Fitting a nanobody to a monooxygenase surface

A surface that mixes oily side chains with polar and charged ones sets a binder a difficult chemical problem. Covering the oily groups is favorable, but any polar group buried along the way loses its water and needs a new partner. The site considered here, on an antibiotic biosynthesis monooxygenase from Sphingomonadaceae, spreads such a mixture across helices, strands and loops. All structures and outcomes below are computed, and none has been checked by experiment.

Target sequence: MISLMSVHTVAPGREEEYVAIQRMLWAKTWELEPETVRYEHYRATKPGQFVSILTFKDLAAFLEHQIADYHDDVAWDGLFIEHELQWIDPIPGAHTLAQSEIPPLPADIDEKRKVYADMLPSERPQWWGPILAHKEALA

The binder is a 116-residue nanobody with this starting sequence: EVKLVESGGGLVQPGGSLRLSCAASGSTLIPFLMGWYRQTPGKQRDLVADISKGGSITYGDSVKGRFTISRDNTKNTVYLQMNSLKPEDTAVYYCYGRYSADMFYWGQGTQVTVSS

A model of the two together, with the target as the first chain:
């Protein structure tokens, strides 16, 4: 599993444009990407703040989502005043999903997928044993 | 590793000019959107300007007519020409690159100071 939380703070007066984009992304993702496990968008009570929960079967499925051509020409210009992307992981015994695993990138990974993989949050906290063990094997 | 590296910040007198540069290194891919935000202590980041891969541009209201954004795809670099600078333009300027809905990078920031 690969689970992330995305937080966007949208420019005042542009919230409904953002909602329309999120509806399109949601529909395309569920239509075209069968390895999507969770892809849910929330409007928070802080002004202009939105939260998305992203869970894919594995890192390869996440990368397929990021390179999907329906992201092209989305009107992002001027839309955001803040952004955050963060790893979140299922808590064993308090979640229906297994903890995340991130295998080594394939040696023959294409450049586009590599760029998106390199953009993932670099923080690997000590409680995240499966990810730390995997990273150590790469070193 | 993809990195965004700003340069060109500094101290300038009111009415002066500066040119900021931001290079995306670690990849030949060009972000769908590149641009600049600025932040003063205790405030939210404000959009200064951004430019899409296809050439669509947005400016913040406070910089329209004074700042010009452009990009050079052969160098994977975005530029901000800042003219007629005012003390209110004093901020940390962050380069920004967006590759998808959820995938983006911030630069480390460069200080611009307009002193009277």
């Amino acid at each position: 599993m690969i689970s992330l939380m995305s937080v966007h703070t949208v420019a005042p007066g542009r919230e409904e444009e953002y909602v329309a984009i999120q509806r399109m992304l949601w529909a395309k993702t569920w239509e075209l990407e069968p390895e999507t496990v969770r892809y849910e968008h929330y409007r928070a009570t802080k002004p202009g703040q939105f939260v998305s929960i992203l869970t894919f079967k594995d890192l390869a499925a996440f990368l397929e989502h990021q390179i999907a051509d329906y992201h092209d020409d989305v009107a992002w210009d001027g839309l955001f005043i803040e952004h955050e992307l963060q790893w979140i992981d299922p808590i064993p015994g308090a979640h229906t999903l297994a903890q995340s695993e991130i295998p080594p990138l394939p040696a023959d990974i294409d450049e586009k997928r590599k760029v998106y993989a390199d953009m993932l949050p670099s923080e690997r906290p000590q409680w995240w044993g499966p990810i730390l063990a995997h990273k150590e094997a790469l070193a | 590793e993809v990195k965004l590296v700003e340069s060109g910040g500094g101290l300038v007198q009111p009415g002066g000019s500066l040119r900021l540069s931001c290079a995306a290194s670690g990849s030949t891919l060009i972000p769908f959107l590149m641009g600049w935000y600025r932040q003063t202590p205790g405030k939210q980041r404000d959009l200064v300007a951004d430019i899409s891969k296809g050439g669509s541009i947005t400016y913040g209201d406070s910089v329209k007519g004074r700042f010009t954004i452009s990009r050079d795809n052969t160098k994977n670099t975005v530029y901000l020409q800042m003219n007629s600078l005012k003390p209110e333009d004093t901020a940390v300027y962050y380069c920004y690159g967006r590759y998808s809905a959820d995938m983006f990078y911030w630069g480390q920031g460069t200080q611009v100071t307009v002193s009277s």

Residues are numbered sequentially along each chain, without an antibody numbering scheme. At the start, the binder's CDR1 lies near target E111, K112 and V115, and its CDR2 near target D77. CDR3 reaches from target H8 and H83 to Y116 and M119. Each variant is made from, and compared with, the best design so far, called the incumbent.

1. F to N at position 104, in CDR3. The model says this greatly weakens the interface, and the starting design stays. Binder F104 rests against target H83 and E84, whereas the variant yields no reliable pose. A small polar amide is probably a poor substitute for the ring's broad nonpolar surface.

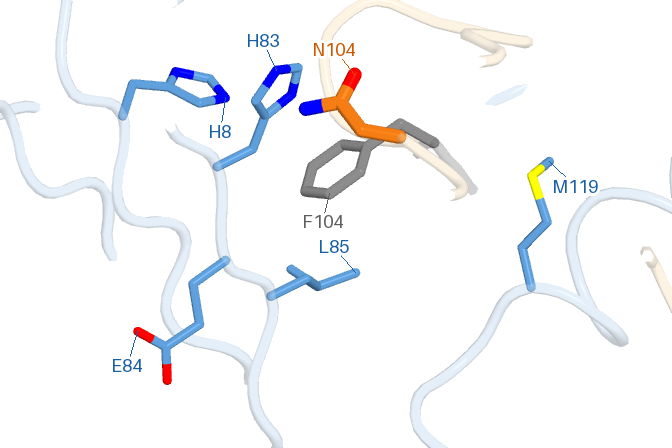
F to N at position 104, overlaid on the incumbent's pose near target H83 and E84, with the old side chain gray, the new one orange and target residues blue. Here and below, any dashes link polar atoms that lie close in one sampled model; the text counts only contacts that most of the models share.

2. Y to F at position 99, in CDR3. Predicted affinity rises, and this variant becomes the incumbent. Binder Y99 touches target V115, Y116 and M119, and its backbone hydrogen-bonds to Y116. Phenylalanine keeps that bond and the M119 contact. The hydroxyl has no evident partner, so removing it may spare the cost of stripping away its water. Nearby, binder R98 gains a hydrogen bond to target H8, while binder D102 loses one to target S6.

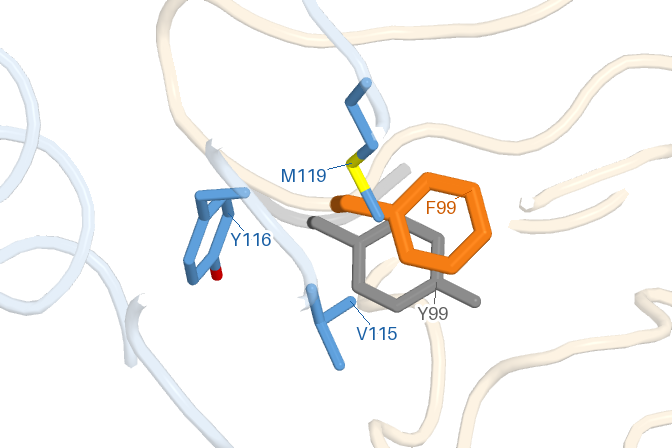
Y to F at position 99, with target V115, Y116 and M119.

3. S to I at position 56, in CDR2, and F to P at position 104. The pair is predicted to reduce affinity sharply and is dropped. Binder S56 only grazes target D77, while binder F104 lies against target H83, E84 and L85. The variant cannot be placed with confidence. Proline removes the ring and constrains the backbone, a plausible cause, but the two replacements cannot be judged separately.

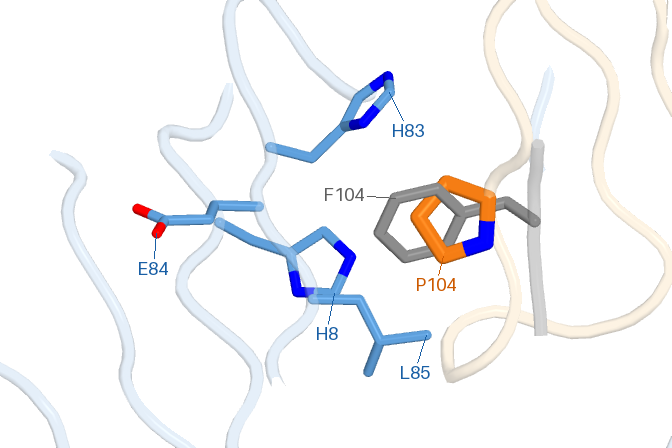
F to P at position 104, overlaid on the incumbent's pose near target H83, E84 and L85.

4. M to F at position 103, in CDR3. The model expects binding to fall, so the incumbent stays. Binder M103 sits in a largely hydrophobic pocket formed by target F62, Q66, L85, Y116 and M119. Phenylalanine keeps these neighbors and adds L120, and binder R45 gains a salt bridge to target E82. The contacts do not explain the decline.

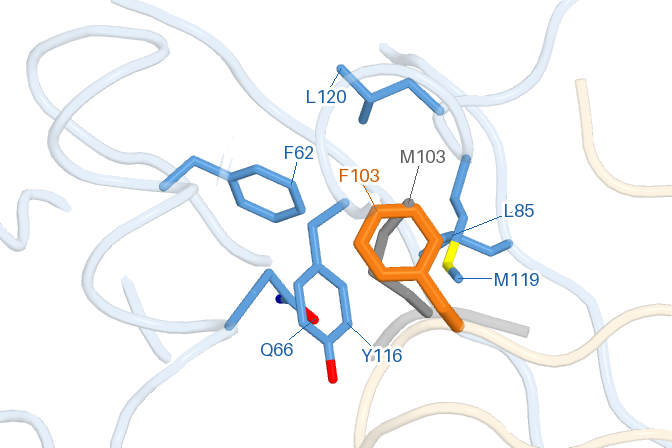
M to F at position 103, among target F62, Q66, L85, Y116, M119 and L120.

5. A to N at position 101 and F to H at position 104, both in CDR3. The modelled interface is far weaker, and neither is kept. In the incumbent, A101 nestles against target L25, H71 and W76, with a backbone hydrogen bond to H71, and F104 covers target H83, E84 and L85. No dependable pose emerges for the variant. Both replacements add polarity where nonpolar side chains were packed, and either could be responsible.

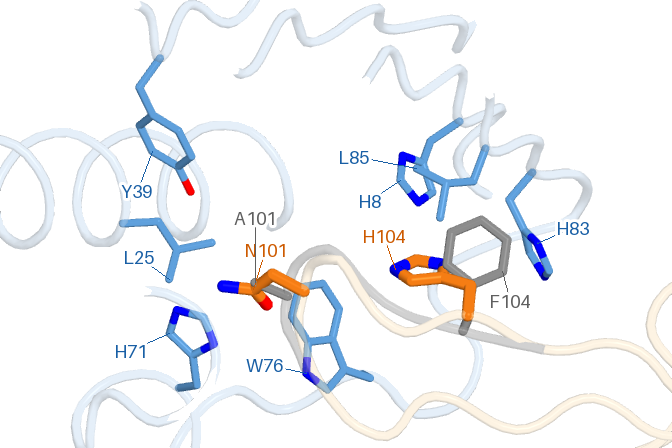
A to N at position 101 and F to H at position 104, overlaid on the incumbent's pose near target L25, H71, W76 and H83.

6. L to E at position 29, in CDR1. Computed affinity falls steeply, and leucine stays. Binder L29 leans on target K112, V115 and Y116, while the variant has no trustworthy pose. Glutamate might seem a natural partner for the lysine, but this patch probably needs a nonpolar side chain against the valine and tyrosine.

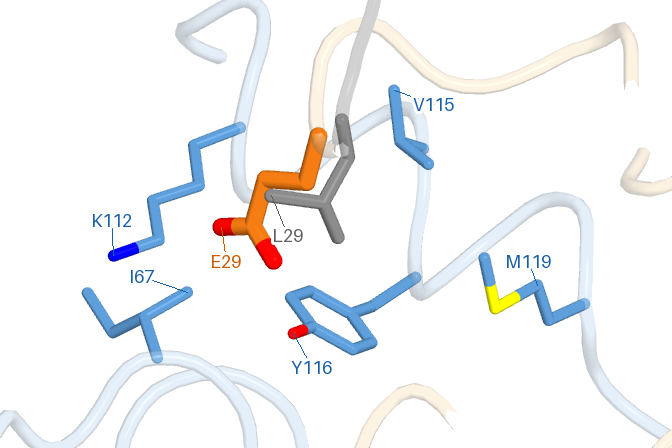
L to E at position 29, overlaid on the incumbent's pose near target K112, V115 and Y116.

7. F to K at position 104. This is a strongly affinity-reducing replacement in the model, and it is discarded. The ring's packing against target H83, E84 and L85 gives way to an unresolved pose. Lysine is long and could in principle pair with E84, yet its charge and flexibility appear to suit this spot no better than asparagine's polarity.

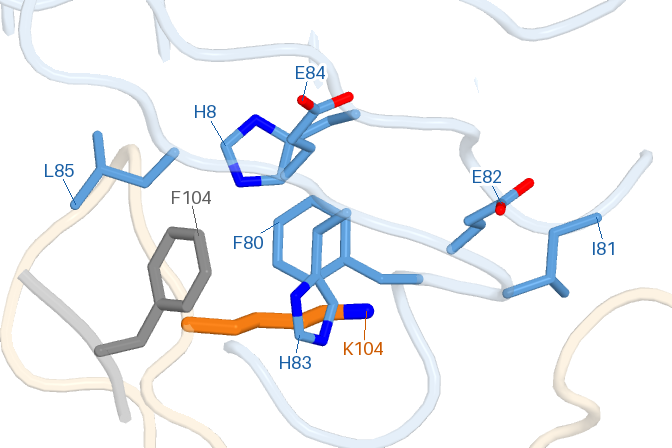
F to K at position 104, overlaid on the incumbent's pose near target H83, E84 and L85.

8. L to F at position 33, in CDR1. Binding is expected to fall, and the incumbent is unchanged. Both side chains contact target W76 and D77, so the contacts offer no clear reason. The larger, stiffer ring finds no new partner and may simply fit this loop less comfortably.

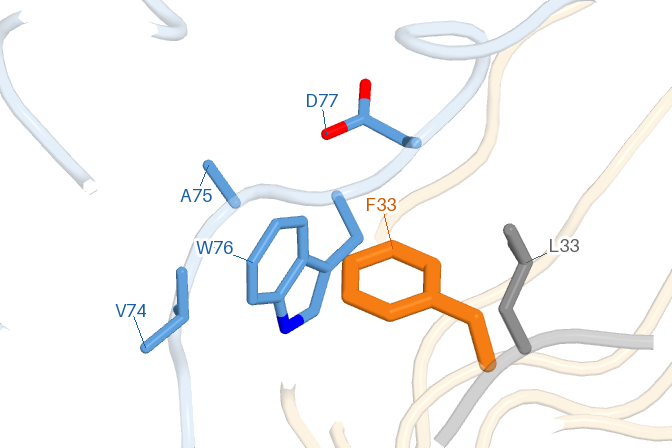
L to F at position 33, beside target W76 and D77.

9. D to Y at position 50, in CDR2, and S to I at position 100, in CDR3. The model says the pair weakens the interface, and it is set aside. Tyrosine still touches target D77 but lacks the aspartate's hydrogen bond to the backbone of target G78. Isoleucine gives up the serine's hydrogen bond to target Q66, instead meeting target K112 and bonding to Y116 through its backbone. The lost bonds may matter, but the binder also adopts a different pose, so neither replacement can be singled out.

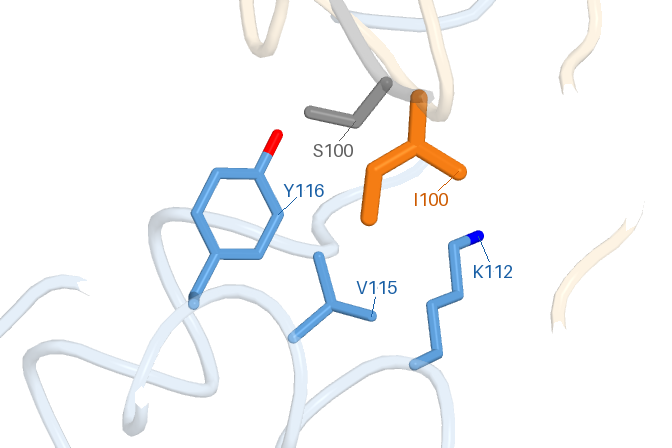
S to I at position 100, with the old binder overlaid on the new pose near target K112, V115 and Y116.

10. R to M at position 98, in CDR3. Predicted affinity rises, making this the new incumbent, with F99 retained. Binder R98 hydrogen-bonds to target H8 and lies against target W76 and F80. Methionine keeps the aromatic contacts without bringing a charge between the rings, which may explain the gain. Target H8 now bonds to the backbone of binder A101, and binder D102 recovers its bond to target S6.

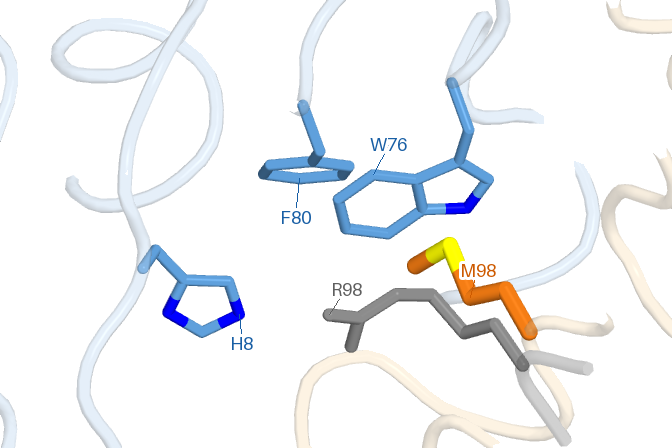
R to M at position 98, with target H8, W76 and F80.

11. F to I at position 104. The replacement is predicted to be roughly affinity-neutral and is not adopted. In this incumbent, F104 contacts target H8, F80 and H83, and isoleucine keeps F80 and H83. Binder D102 gains a hydrogen bond to target Q66. A sizeable nonpolar side chain apparently suffices at position 104, even without a ring.

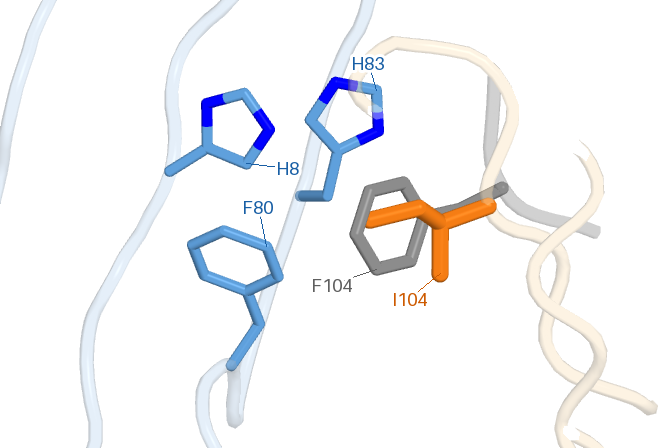
F to I at position 104, with target H8, F80 and H83.

12. L to M at position 29. The model expects binding to hold about steady, and the incumbent stays. Methionine meets the same target residues as leucine: K112, V115 and Y116. Set beside the glutamate variant, this suggests that nonpolar character matters more here than exact shape.

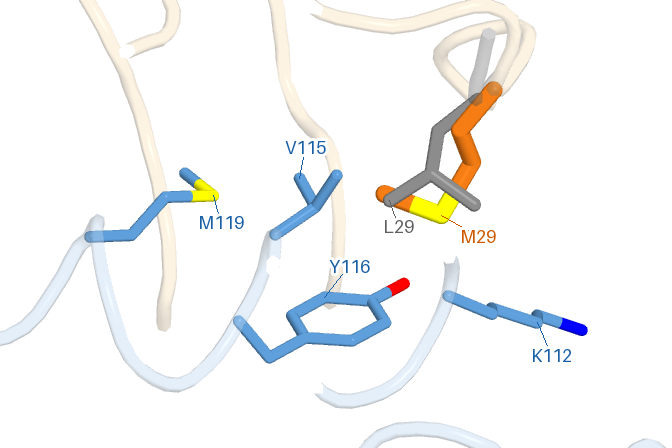
L to M at position 29, against target K112, V115 and Y116.

13. S to M at position 56 and D to Y at position 102, in CDR3. The modelled interface weakens, and neither is carried forward. Position 56 trades a hydrogen bond to target D77 for contact with target A75. At position 102, tyrosine loses the bond to target S6, gains one to target Y39 and reaches target L85. The new contacts may not repay the lost bonds, though each replacement's share is unknown.

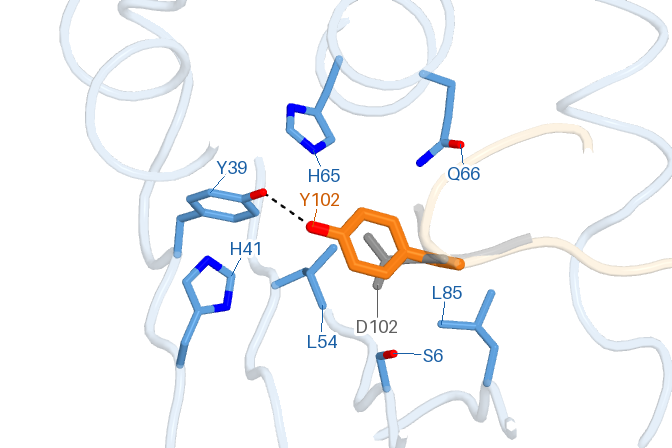
D to Y at position 102, near target S6, Y39, L54 and L85.

14. F to V at position 104. Computed affinity drops sharply, so phenylalanine stays. Valine touches target H83 but loses H8 and F80. It is only one carbon smaller than isoleucine, which still reaches F80, suggesting that this position needs length as well as hydrophobicity.

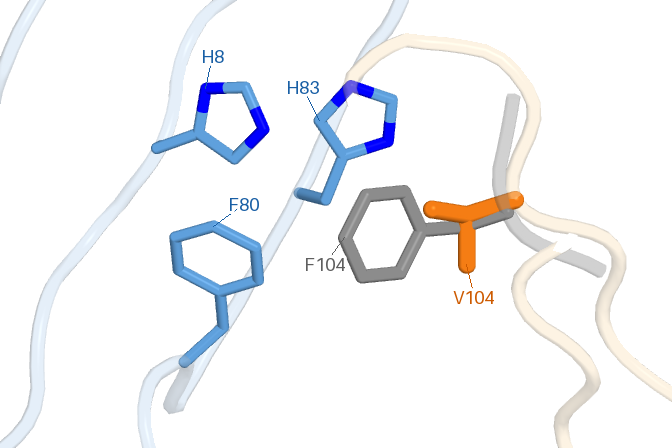
F to V at position 104, with target H8, F80 and H83.

15. M to F at position 103 and F to I at position 104. The pair is predicted to enhance affinity and becomes the incumbent. Binder F103 keeps the methionine's contacts with target F62, Q66, Y116, M119 and L120 and adds L85, while I104 holds target F80 and H83 but releases H8. Separately, F103 fared worse and I104 made little difference. Perhaps the smaller neighbor lets the ring settle into its pocket, although the earlier F103 variant also lacked M98, so either difference could matter.

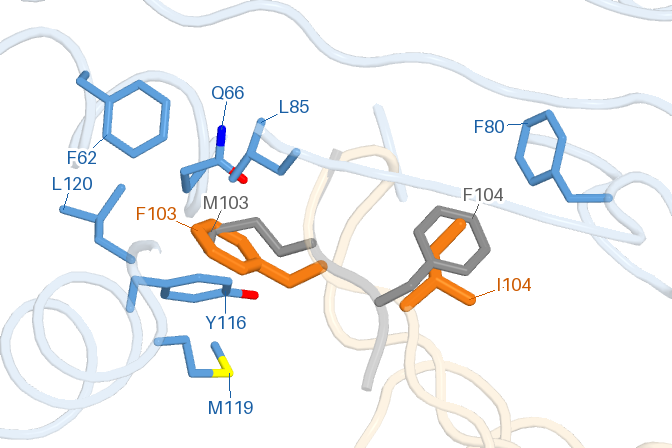
M to F at position 103 and F to I at position 104, with target F62, F80, L85, Y116 and M119.

16. Y to E at position 105, in CDR3. The model expects binding to fall steeply, and tyrosine stays. Binder Y105 rests on target M119, which glutamate scarcely reaches. Binder T28 also loses its hydrogen bond to target E111. A carboxylate is probably a poor cover for the methionine's nonpolar surface.

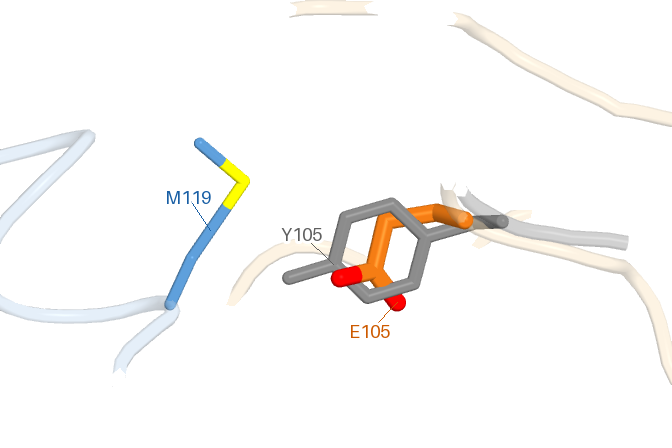
Y to E at position 105, beside target M119.

The best design overall is variant 15, which carries M98, F99, F103 and I104. Its interface is confidently modelled, and it is predicted to bind far better than the starting design.

Final sequence: EVKLVESGGGLVQPGGSLRLSCAASGSTLIPFLMGWYRQTPGKQRDLVADISKGGSITYGDSVKGRFTISRDNTKNTVYLQMNSLKPEDTAVYYCYGMFSADFIYWGQGTQVTVSS

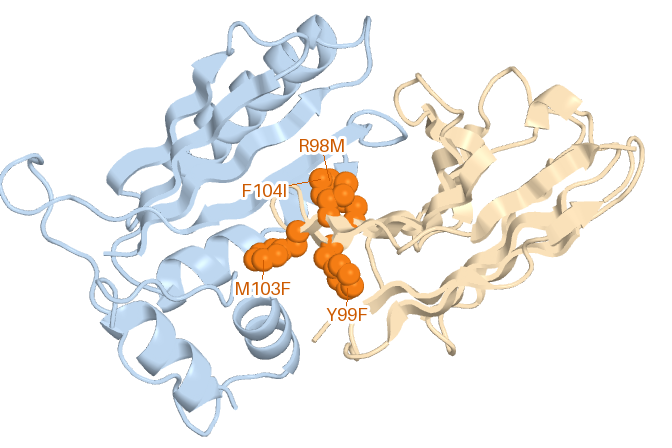
The final complex, with the target pale blue, the binder pale orange and the side chains that differ from the start as orange spheres.

For this target, the predictions favor a largely nonpolar CDR3 held by a few hydrogen bonds. They prefer methionine at binder position 98 against target W76, and phenylalanine at 99 against target Y116 and M119. Position 104 needs a sizeable hydrophobic side chain over target F80 and H83. Phenylalanine at 103 suits the pocket around target F62, L85 and L120, but is favored only in the design that also has M98 and I104. Leucine or methionine serves at 29, leucine at 33 and tyrosine at 105.

The predictions also support keeping the binder's polar links, from D50 to target G78, S100 to target Q66, and D102 to target S6 and Q66, although these positions were changed only in paired replacements. They argue against glutamate at 29 or 105, phenylalanine at 33, and polar, charged or undersized side chains at 104.